# Nanobody edits against a PadR domain protein

The target is Transcription regulator PadR N-terminal domain-containing protein.

Target sequence: MNTENTKAQMRKGILEFCILSLISKKEMYVSDLMEALKSGALDVVEGTLYPLLTRLKNTELLTYRWEESTGGPPRKYYSITPKGIEFLNELKTTWNQLTDAVNKITNPS

Starting nanobody, numbered sequentially along the chain: QLQLVESGGGLVQAGGSMRLSCAASRNIEFWAAGWHRQAPGKQRELVAKITADFLDYADSVKGRFTISRDNTKNTVYLQMNSLKVEDTAVYYCAAGVSRGEWSYWGQGTQVTVSS

Modelled complex:
Amino acid sequence: MNTENTKAQMRKGILEFCILSLISKKEMYVSDLMEALKSGALDVVEGTLYPLLTRLKNTELLTYRWEESTGGPPRKYYSITPKGIEFLNELKTTWNQLTDAVNKITNPS
Amino acid sequence: QLQLVESGGGLVQAGGSMRLSCAASRNIEFWAAGWHRQAPGKQRELVAKITADFLDYADSVKGRFTISRDNTKNTVYLQMNSLKVEDTAVYYCAAGVSRGEWSYWGQGTQVTVSS
């Protein structure tokens, strides 16, 4: 069993919850988001992050606008949508239920 | 659908204080929340906004009004101090995204400030 693949599967879905939560607080560039995730000890590479952002945009949970940058190409500036906030509330409820269930199973009293 | 219900309005003397409450039917933790007001004959205006990281106030109320939220009660508050006759309006609670797109509105509560 590959430990790194198992860790990646355990984190599946959690990153989307974290991304939506961060962007719900304020609009962000990808660089801001990566820094915030790293600060929360969820350091991710761009190869993992961009597909997630694309999916969240395509499902209308996020949107973005192009922002001009000095001396470089325009950058995407992400915002959460009302649909994204509603989904985030559902994810928060599911996360609480899941963590309670996992704790009961793995730490019996 | 998120439902918002304002309460706490009424008649108050100039210089007085009043606290408005906005009860939400569901968790509002991730919504931007705001208080707007509409005085007779005027356009509705944003008075105060709260997000996770940011508070914003109209210049006319800075230092007198305070927006706050209690996520355990799904409630947003507006504390109004040093009230003036020009603060007389219908006050509306709203929820939306931080950039000021408001998706849900309450029905409003009347605030009347008498001299």

All structures and binding effects here are computed, not measured.

## The three binding loops

What happens with glutamine in place of the nanobody's Glu29 in CDR1, plus leucine in place of Gly96 and isoleucine in place of Arg99 in CDR3?

Prediction: This is a far poorer predicted binder, so the start remains the current lead. There, Glu29 forms a salt bridge with target Lys92, Gly96 grazes target Ile85, and Arg99 hydrogen-bonds to the backbone of target Ile80. The variant cannot be placed reliably; lost polar contacts or added bulk could be responsible.

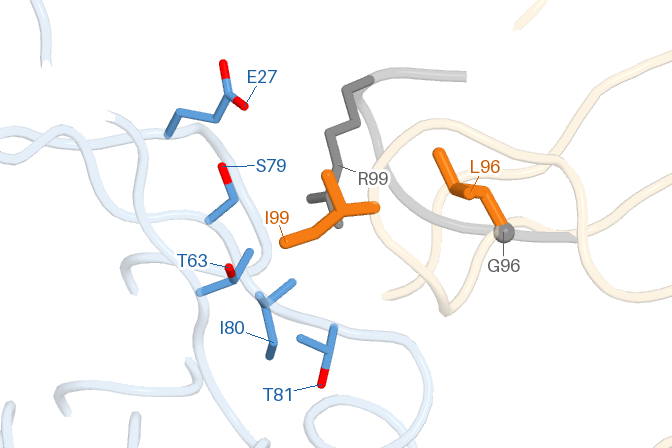
Isoleucine in place of Arg99 and leucine in place of Gly96, overlaid on the earlier pose, with old side chains gray, new ones orange, and target residues including Ser79, Ile80 and Thr81 blue. Dashes in these pictures mark polar contacts in a single prediction; the description keeps to bonds found in a majority of the models.

What does glycine in place of Ala52 do in CDR2?

Prediction: It is computed to be favorable and gives a new lead. Alanine rests against target Lys25, which glycine only brushes. The binder's Thr51 now packs against that lysine instead of Asp53, suggesting that losing a methyl group lets the loop settle differently.

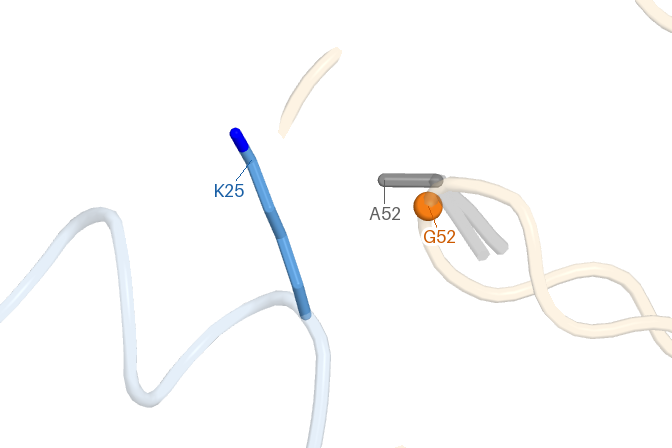
Glycine in place of Ala52, beside target Lys25.

How about aspartate in place of Asn27 in CDR1?

Prediction: The edit is computed to be about neutral and is not kept. Asparagine lightly touches target Asn89, whereas aspartate forms a salt bridge with target Lys92. That lysine already pairs with the binder's Glu29, so a second acid may add little.

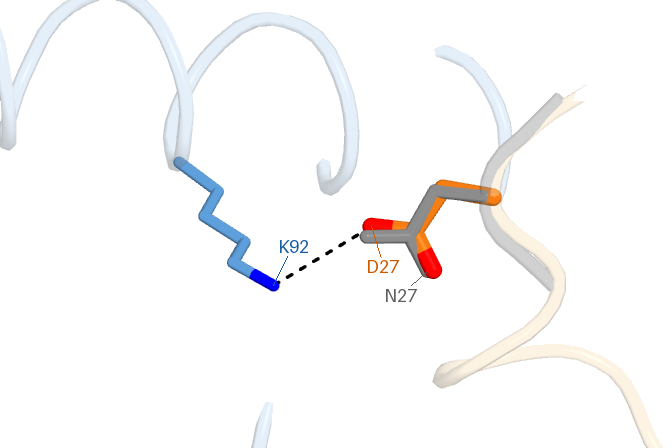
Aspartate in place of Asn27, with target Lys92.

What follows from glycine in place of both Val97 and Arg99 in CDR3?

Prediction: The pair is predicted to stabilize the complex, and both edits join the current lead. Val97's packing against target Ile80, Thr81 and Pro82 fades, and Arg99's hydrogen bond goes. In exchange, the binder's Ser98 hydrogen-bonds to the backbone of target Ile23 and pairs backbone to backbone with target Ile80, in a strand. Binder Phe30 gains contact with target Ser24, while Thr51 eases off target Lys25. Glycine's flexibility may let the loop meet the strand, though neither edit can be credited alone.

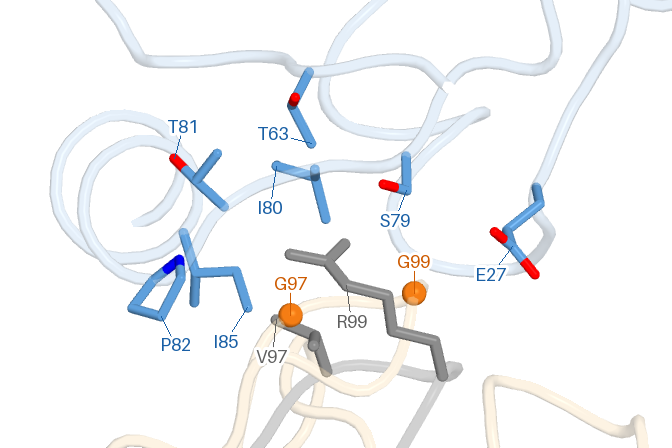
Glycine in place of Val97 and Arg99, with target residues including Ile80, Thr81 and Pro82.

## CDR1, CDR2 and the target's helices

What comes of leucine in place of Phe30 in CDR1, with tryptophan in place of Asp53 in CDR2?

Prediction: The step is computed to be strongly unfavorable. Leucine keeps phenylalanine's contacts with target Leu88, Asn89 and Lys92 but not Ser24, and the binder's Glu29 loses its salt bridge. Either residue at position 53 only skims target Lys25. The aromatic ring may fill this helical surface better, but its effect is not isolated.

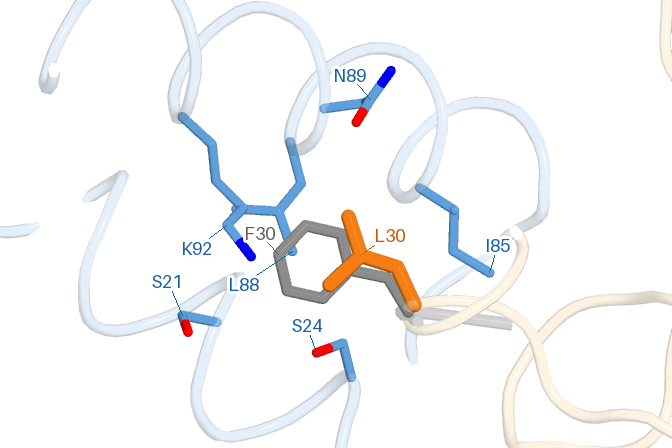
Leucine in place of Phe30, with target residues including Ser24, Leu88, Asn89 and Lys92.

And methionine in place of Trp31, next along CDR1?

Prediction: This edit alone makes a far poorer predicted binder. Tryptophan lies against Pro82, Ile85 and Glu86 on a target helix, while the variant has no dependable pose. A slim, flexible chain probably cannot replace the broad ring.

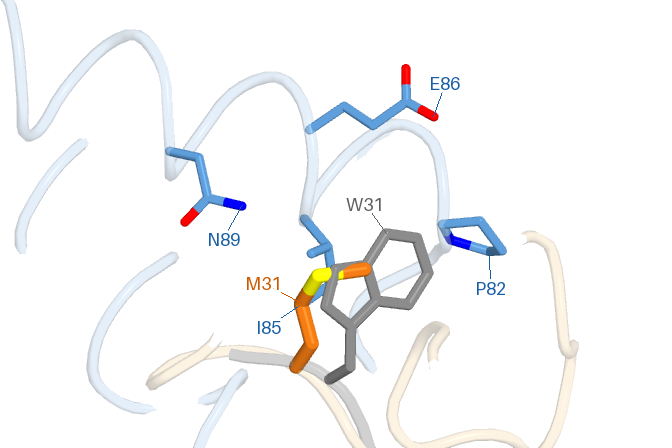
Methionine in place of Trp31, with target Pro82, Ile85, Glu86 and Asn89.

What about isoleucine in place of Phe30, together with arginine in place of Ser103 in CDR3?

Prediction: They are predicted to destabilize the complex greatly. In the current lead, Phe30 spans target Ser24, Leu88, Asn89 and Lys92, and Ser103 sits against target Pro82. The variant's placement is uncertain; either the missing ring or the long arginine might spoil the fit.

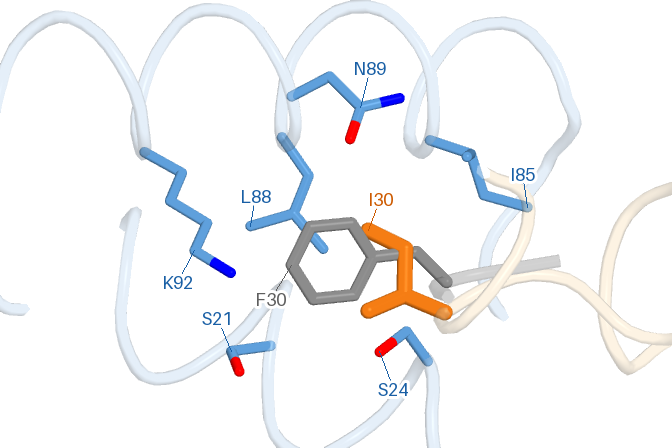
Isoleucine in place of Phe30, overlaid on the earlier pose near target Ser24, Leu88, Asn89 and Lys92.

How does the design fare with asparagine in place of Arg26 in CDR1 and tryptophan in place of Phe54 in CDR2?

Prediction: It is a comparable predicted binder, and the current lead stays. Arg26's salt bridge with target Glu86 disappears, but binder Asn27 gains a hydrogen bond to target Asn89 and Ser98 packs against target Ser24, perhaps compensating. Neither aromatic residue at position 54 touches the target consistently.

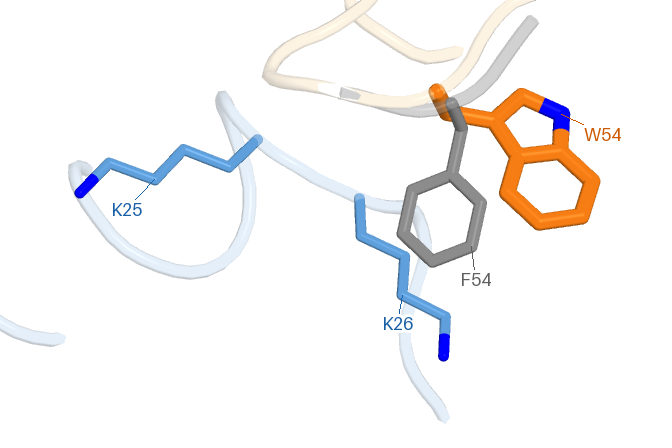
Tryptophan in place of Phe54, with target Lys25 and Lys26.

## Around the target's Pro82

What if all three loops change, with tyrosine in place of Trp31, isoleucine in place of Thr51 and arginine in place of Ser103?

Prediction: The combination is computed to be highly unfavorable. Trp31 and Ser103 both lean on target Pro82 in the current lead, while Thr51 brushes target Ser24, Lys25 and Lys26. No trustworthy pose emerges, and the accompanying edits leave open whether tyrosine alone could serve.

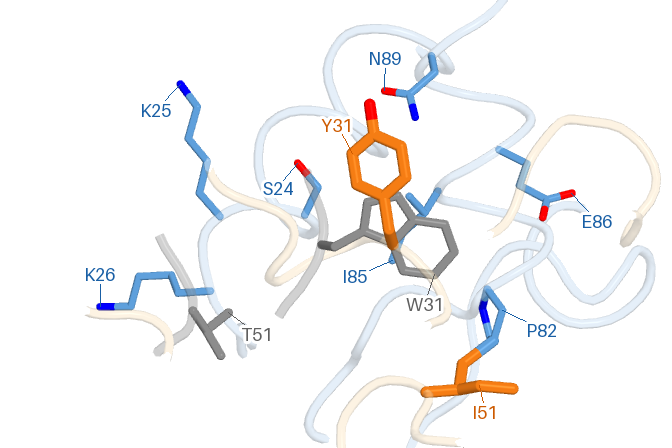
Tyrosine in place of Trp31 and isoleucine in place of Thr51, with target residues including Lys25, Pro82 and Ile85.

What does proline in place of Ser103 do by itself?

Prediction: It is predicted to destabilize the complex severely. Serine packs against target Pro82, but the variant cannot be positioned with confidence. Proline restricts the backbone and removes its amide hydrogen, which may distort CDR3.

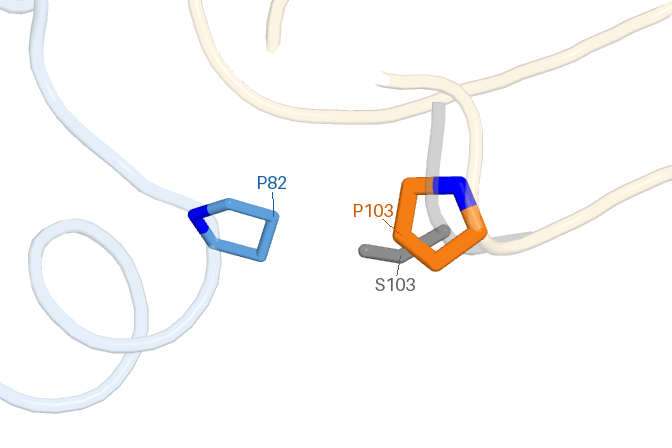
Proline in place of Ser103, beside target Pro82.

What about glycine in place of Ser103, with methionine in place of Ala33 in CDR1 and serine in place of Phe54 in CDR2?

Prediction: This is a better predicted binder, and all three edits enter the current lead. Positions 33 and 54 make no lasting target contact before or after. Glycine touches target Pro82 more lightly than serine, while binder Ser98 gains packing against target Ser24, and Tyr104 against target Glu86. Removing the side chain may help CDR3 settle, although the other edits could contribute indirectly.

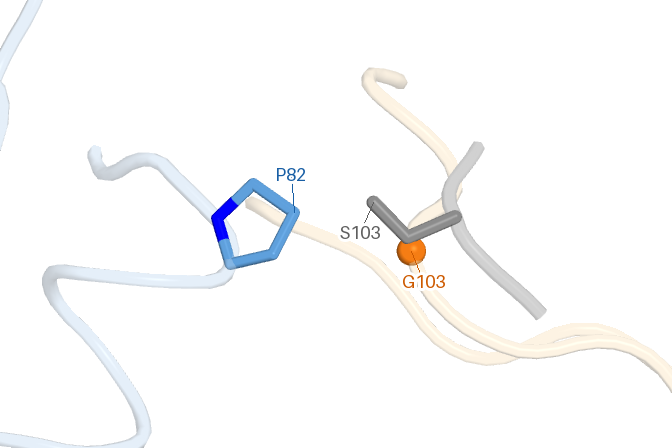
Glycine in place of Ser103, beside target Pro82.

How does this lead respond to glutamine in place of Trp31?

Prediction: The edit is computed to be very unfavorable. The ring that covers target Pro82, Ile85 and Glu86 is gone, and no clear binding arrangement remains. A smaller, polar amide is probably a poor partner for proline and isoleucine.

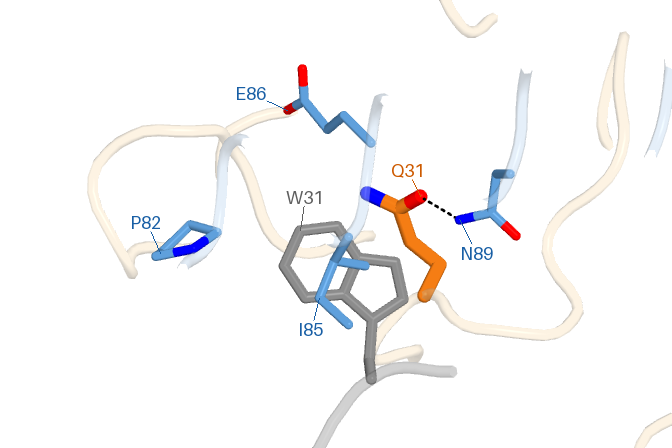
Glutamine in place of Trp31, with target Pro82, Ile85, Glu86 and Asn89.

## The CDR2 and CDR3 surfaces

What happens with glutamate in place of Gly52 in CDR2 and serine in place of Gly96 in CDR3?

Prediction: The result is a much poorer predicted binder. In the current lead, Gly52 grazes target Lys25, and Gly96 grazes target Pro82 and Ile85. The variant docks differently: Glu52 hydrogen-bonds to target Tyr64 and Trp66 and packs against the latter, while Ser96 meets target Pro73. These new contacts may reflect a binder that no longer fits its original site.

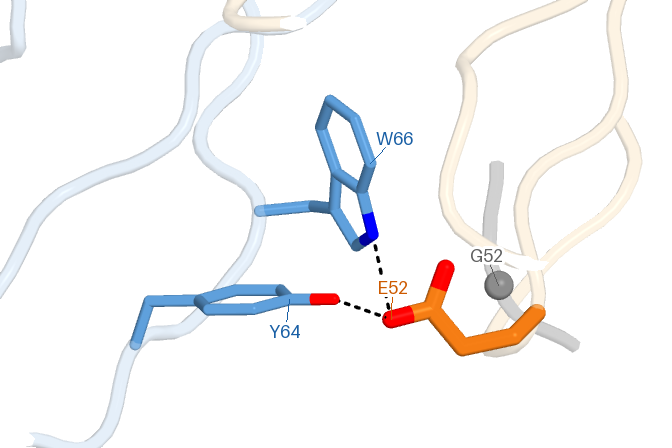
Glutamate in place of Gly52, with target Tyr64 and Trp66 and the old binder overlaid on the new pose.

Within CDR3, what of alanine in place of Gly96, arginine in place of Ser98 and asparagine in place of Gly103?

Prediction: Together they are predicted to destabilize the complex greatly. Ser98 nestles against target Ser24 and bonds to the backbones of target Ile23 and Ile80, while both glycines skim target Pro82. Every edit adds bulk, so crowding is plausible, but the variant's pose is too uncertain to show it.

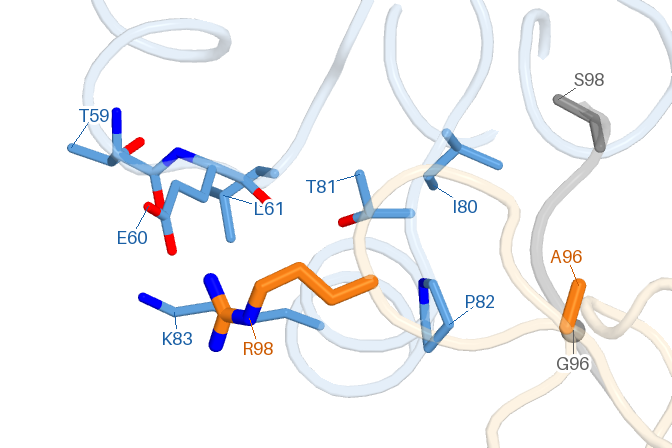
Arginine in place of Ser98 and alanine in place of Gly96, overlaid on the earlier pose with target residues including Glu60, Ile80 and Pro82.

How about isoleucine in place of Thr51 in CDR2, with arginine in place of Glu101 and leucine in place of Gly103 in CDR3?

Prediction: This step is computed to be strongly unfavorable. Ile51 packs against target Lys25 and Leu103 against target Pro82, where their predecessors hardly touch. However, Arg101 largely gives up glutamate's contact with target Pro82, and binder Tyr104 stops packing against target Glu86. The added hydrophobic contacts may come at the expense of CDR3's fit.

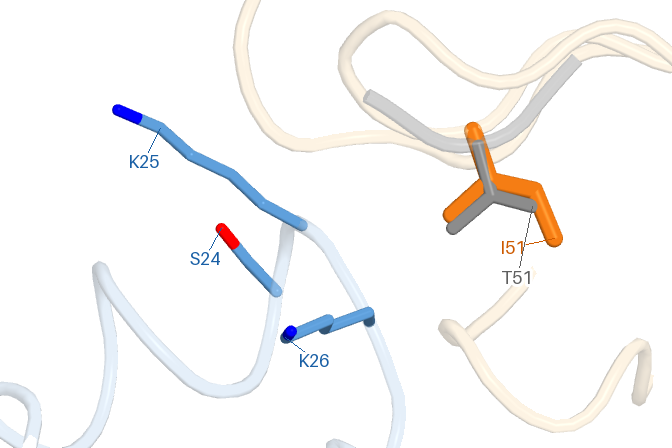
Isoleucine in place of Thr51, with target Ser24, Lys25 and Lys26.

## The aromatic pair in CDR1

What does lysine in place of Trp31 do?

Prediction: It yields a far poorer predicted binder. Lysine could in principle pair with target Glu86, but no reliable pose supports that. As with methionine and glutamine, losing the ring's coverage of target Pro82, Ile85 and Glu86 is the likely cost.

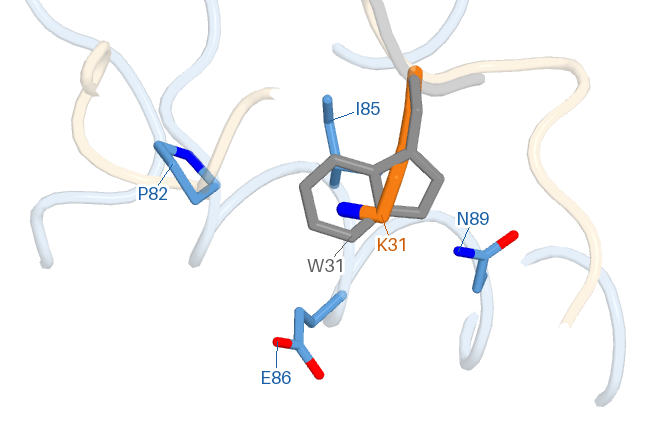
Lysine in place of Trp31, overlaid on the earlier pose with target Pro82, Ile85, Glu86 and Asn89.

And tryptophan in place of Phe30, with serine in place of Thr51 and proline in place of Gly96?

Prediction: These edits are predicted to destabilize the complex severely. Phe30 fits against target Ser24, Leu88 and Lys92 in the current lead, while Thr51 and Gly96 make only glancing contacts. An oversized ring or a stiffened CDR3 could be at fault, but without a credible pose the contacts cannot say.

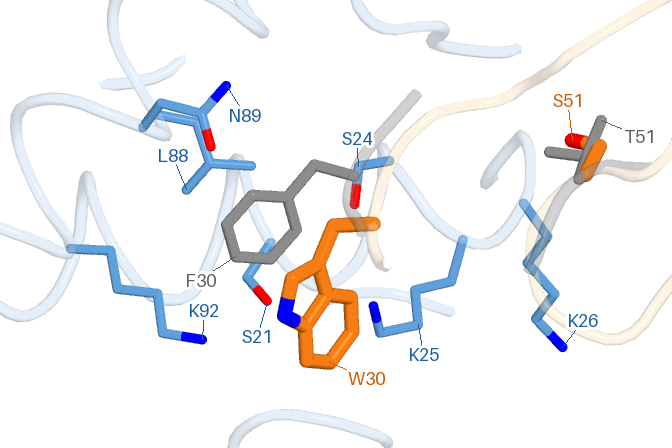
Tryptophan in place of Phe30 and serine in place of Thr51, overlaid on the earlier pose near target Ser24, Lys25, Leu88 and Lys92.

## The whole interface

The best design in the series is a far better predicted binder than the start, with a confidently modelled interface. It carries methionine in place of Ala33, serine in place of Phe54, and glycine in place of Ala52, Val97, Arg99 and Ser103.

Final sequence: QLQLVESGGGLVQAGGSMRLSCAASRNIEFWAMGWHRQAPGKQRELVAKITGDSLDYADSVKGRFTISRDNTKNTVYLQMNSLKVEDTAVYYCAAGGSGGEWGYWGQGTQVTVSS

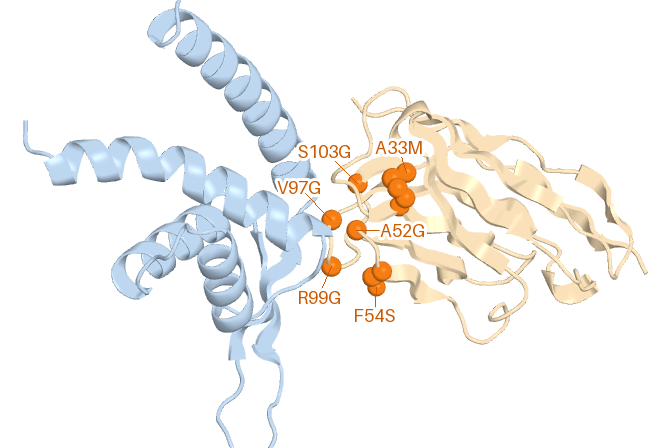
The final complex, with the target pale blue, the binder pale orange and side chains that differ from the start as orange spheres.

The predictions favor two aromatic residues in CDR1. The clearest case is Trp31, against target Pro82, Ile85 and Glu86. Phe30, against target Ser24, Leu88 and Lys92, also appears preferred, although its replacements all come with other edits. Beside them, Glu29 pairs with target Lys92 and Arg26 with target Glu86, though the arginine seems replaceable and an extra acid at position 27 brings no clear predicted gain.

In CDR3, they favor a small, polar Ser98 between glycines, bonding to the target backbone at Ile23 and Ile80. Binder Glu101 rests on target Pro82, and Tyr104 offers target Glu86 both packing and a hydrogen bond. Glycine is favored at binder position 52, and the best design also has it at 96 and 103.

The changes to avoid, on these predictions, are a flexible chain in place of Trp31, proline at position 103, and combinations that add bulk at these glycines, even when they create new contacts.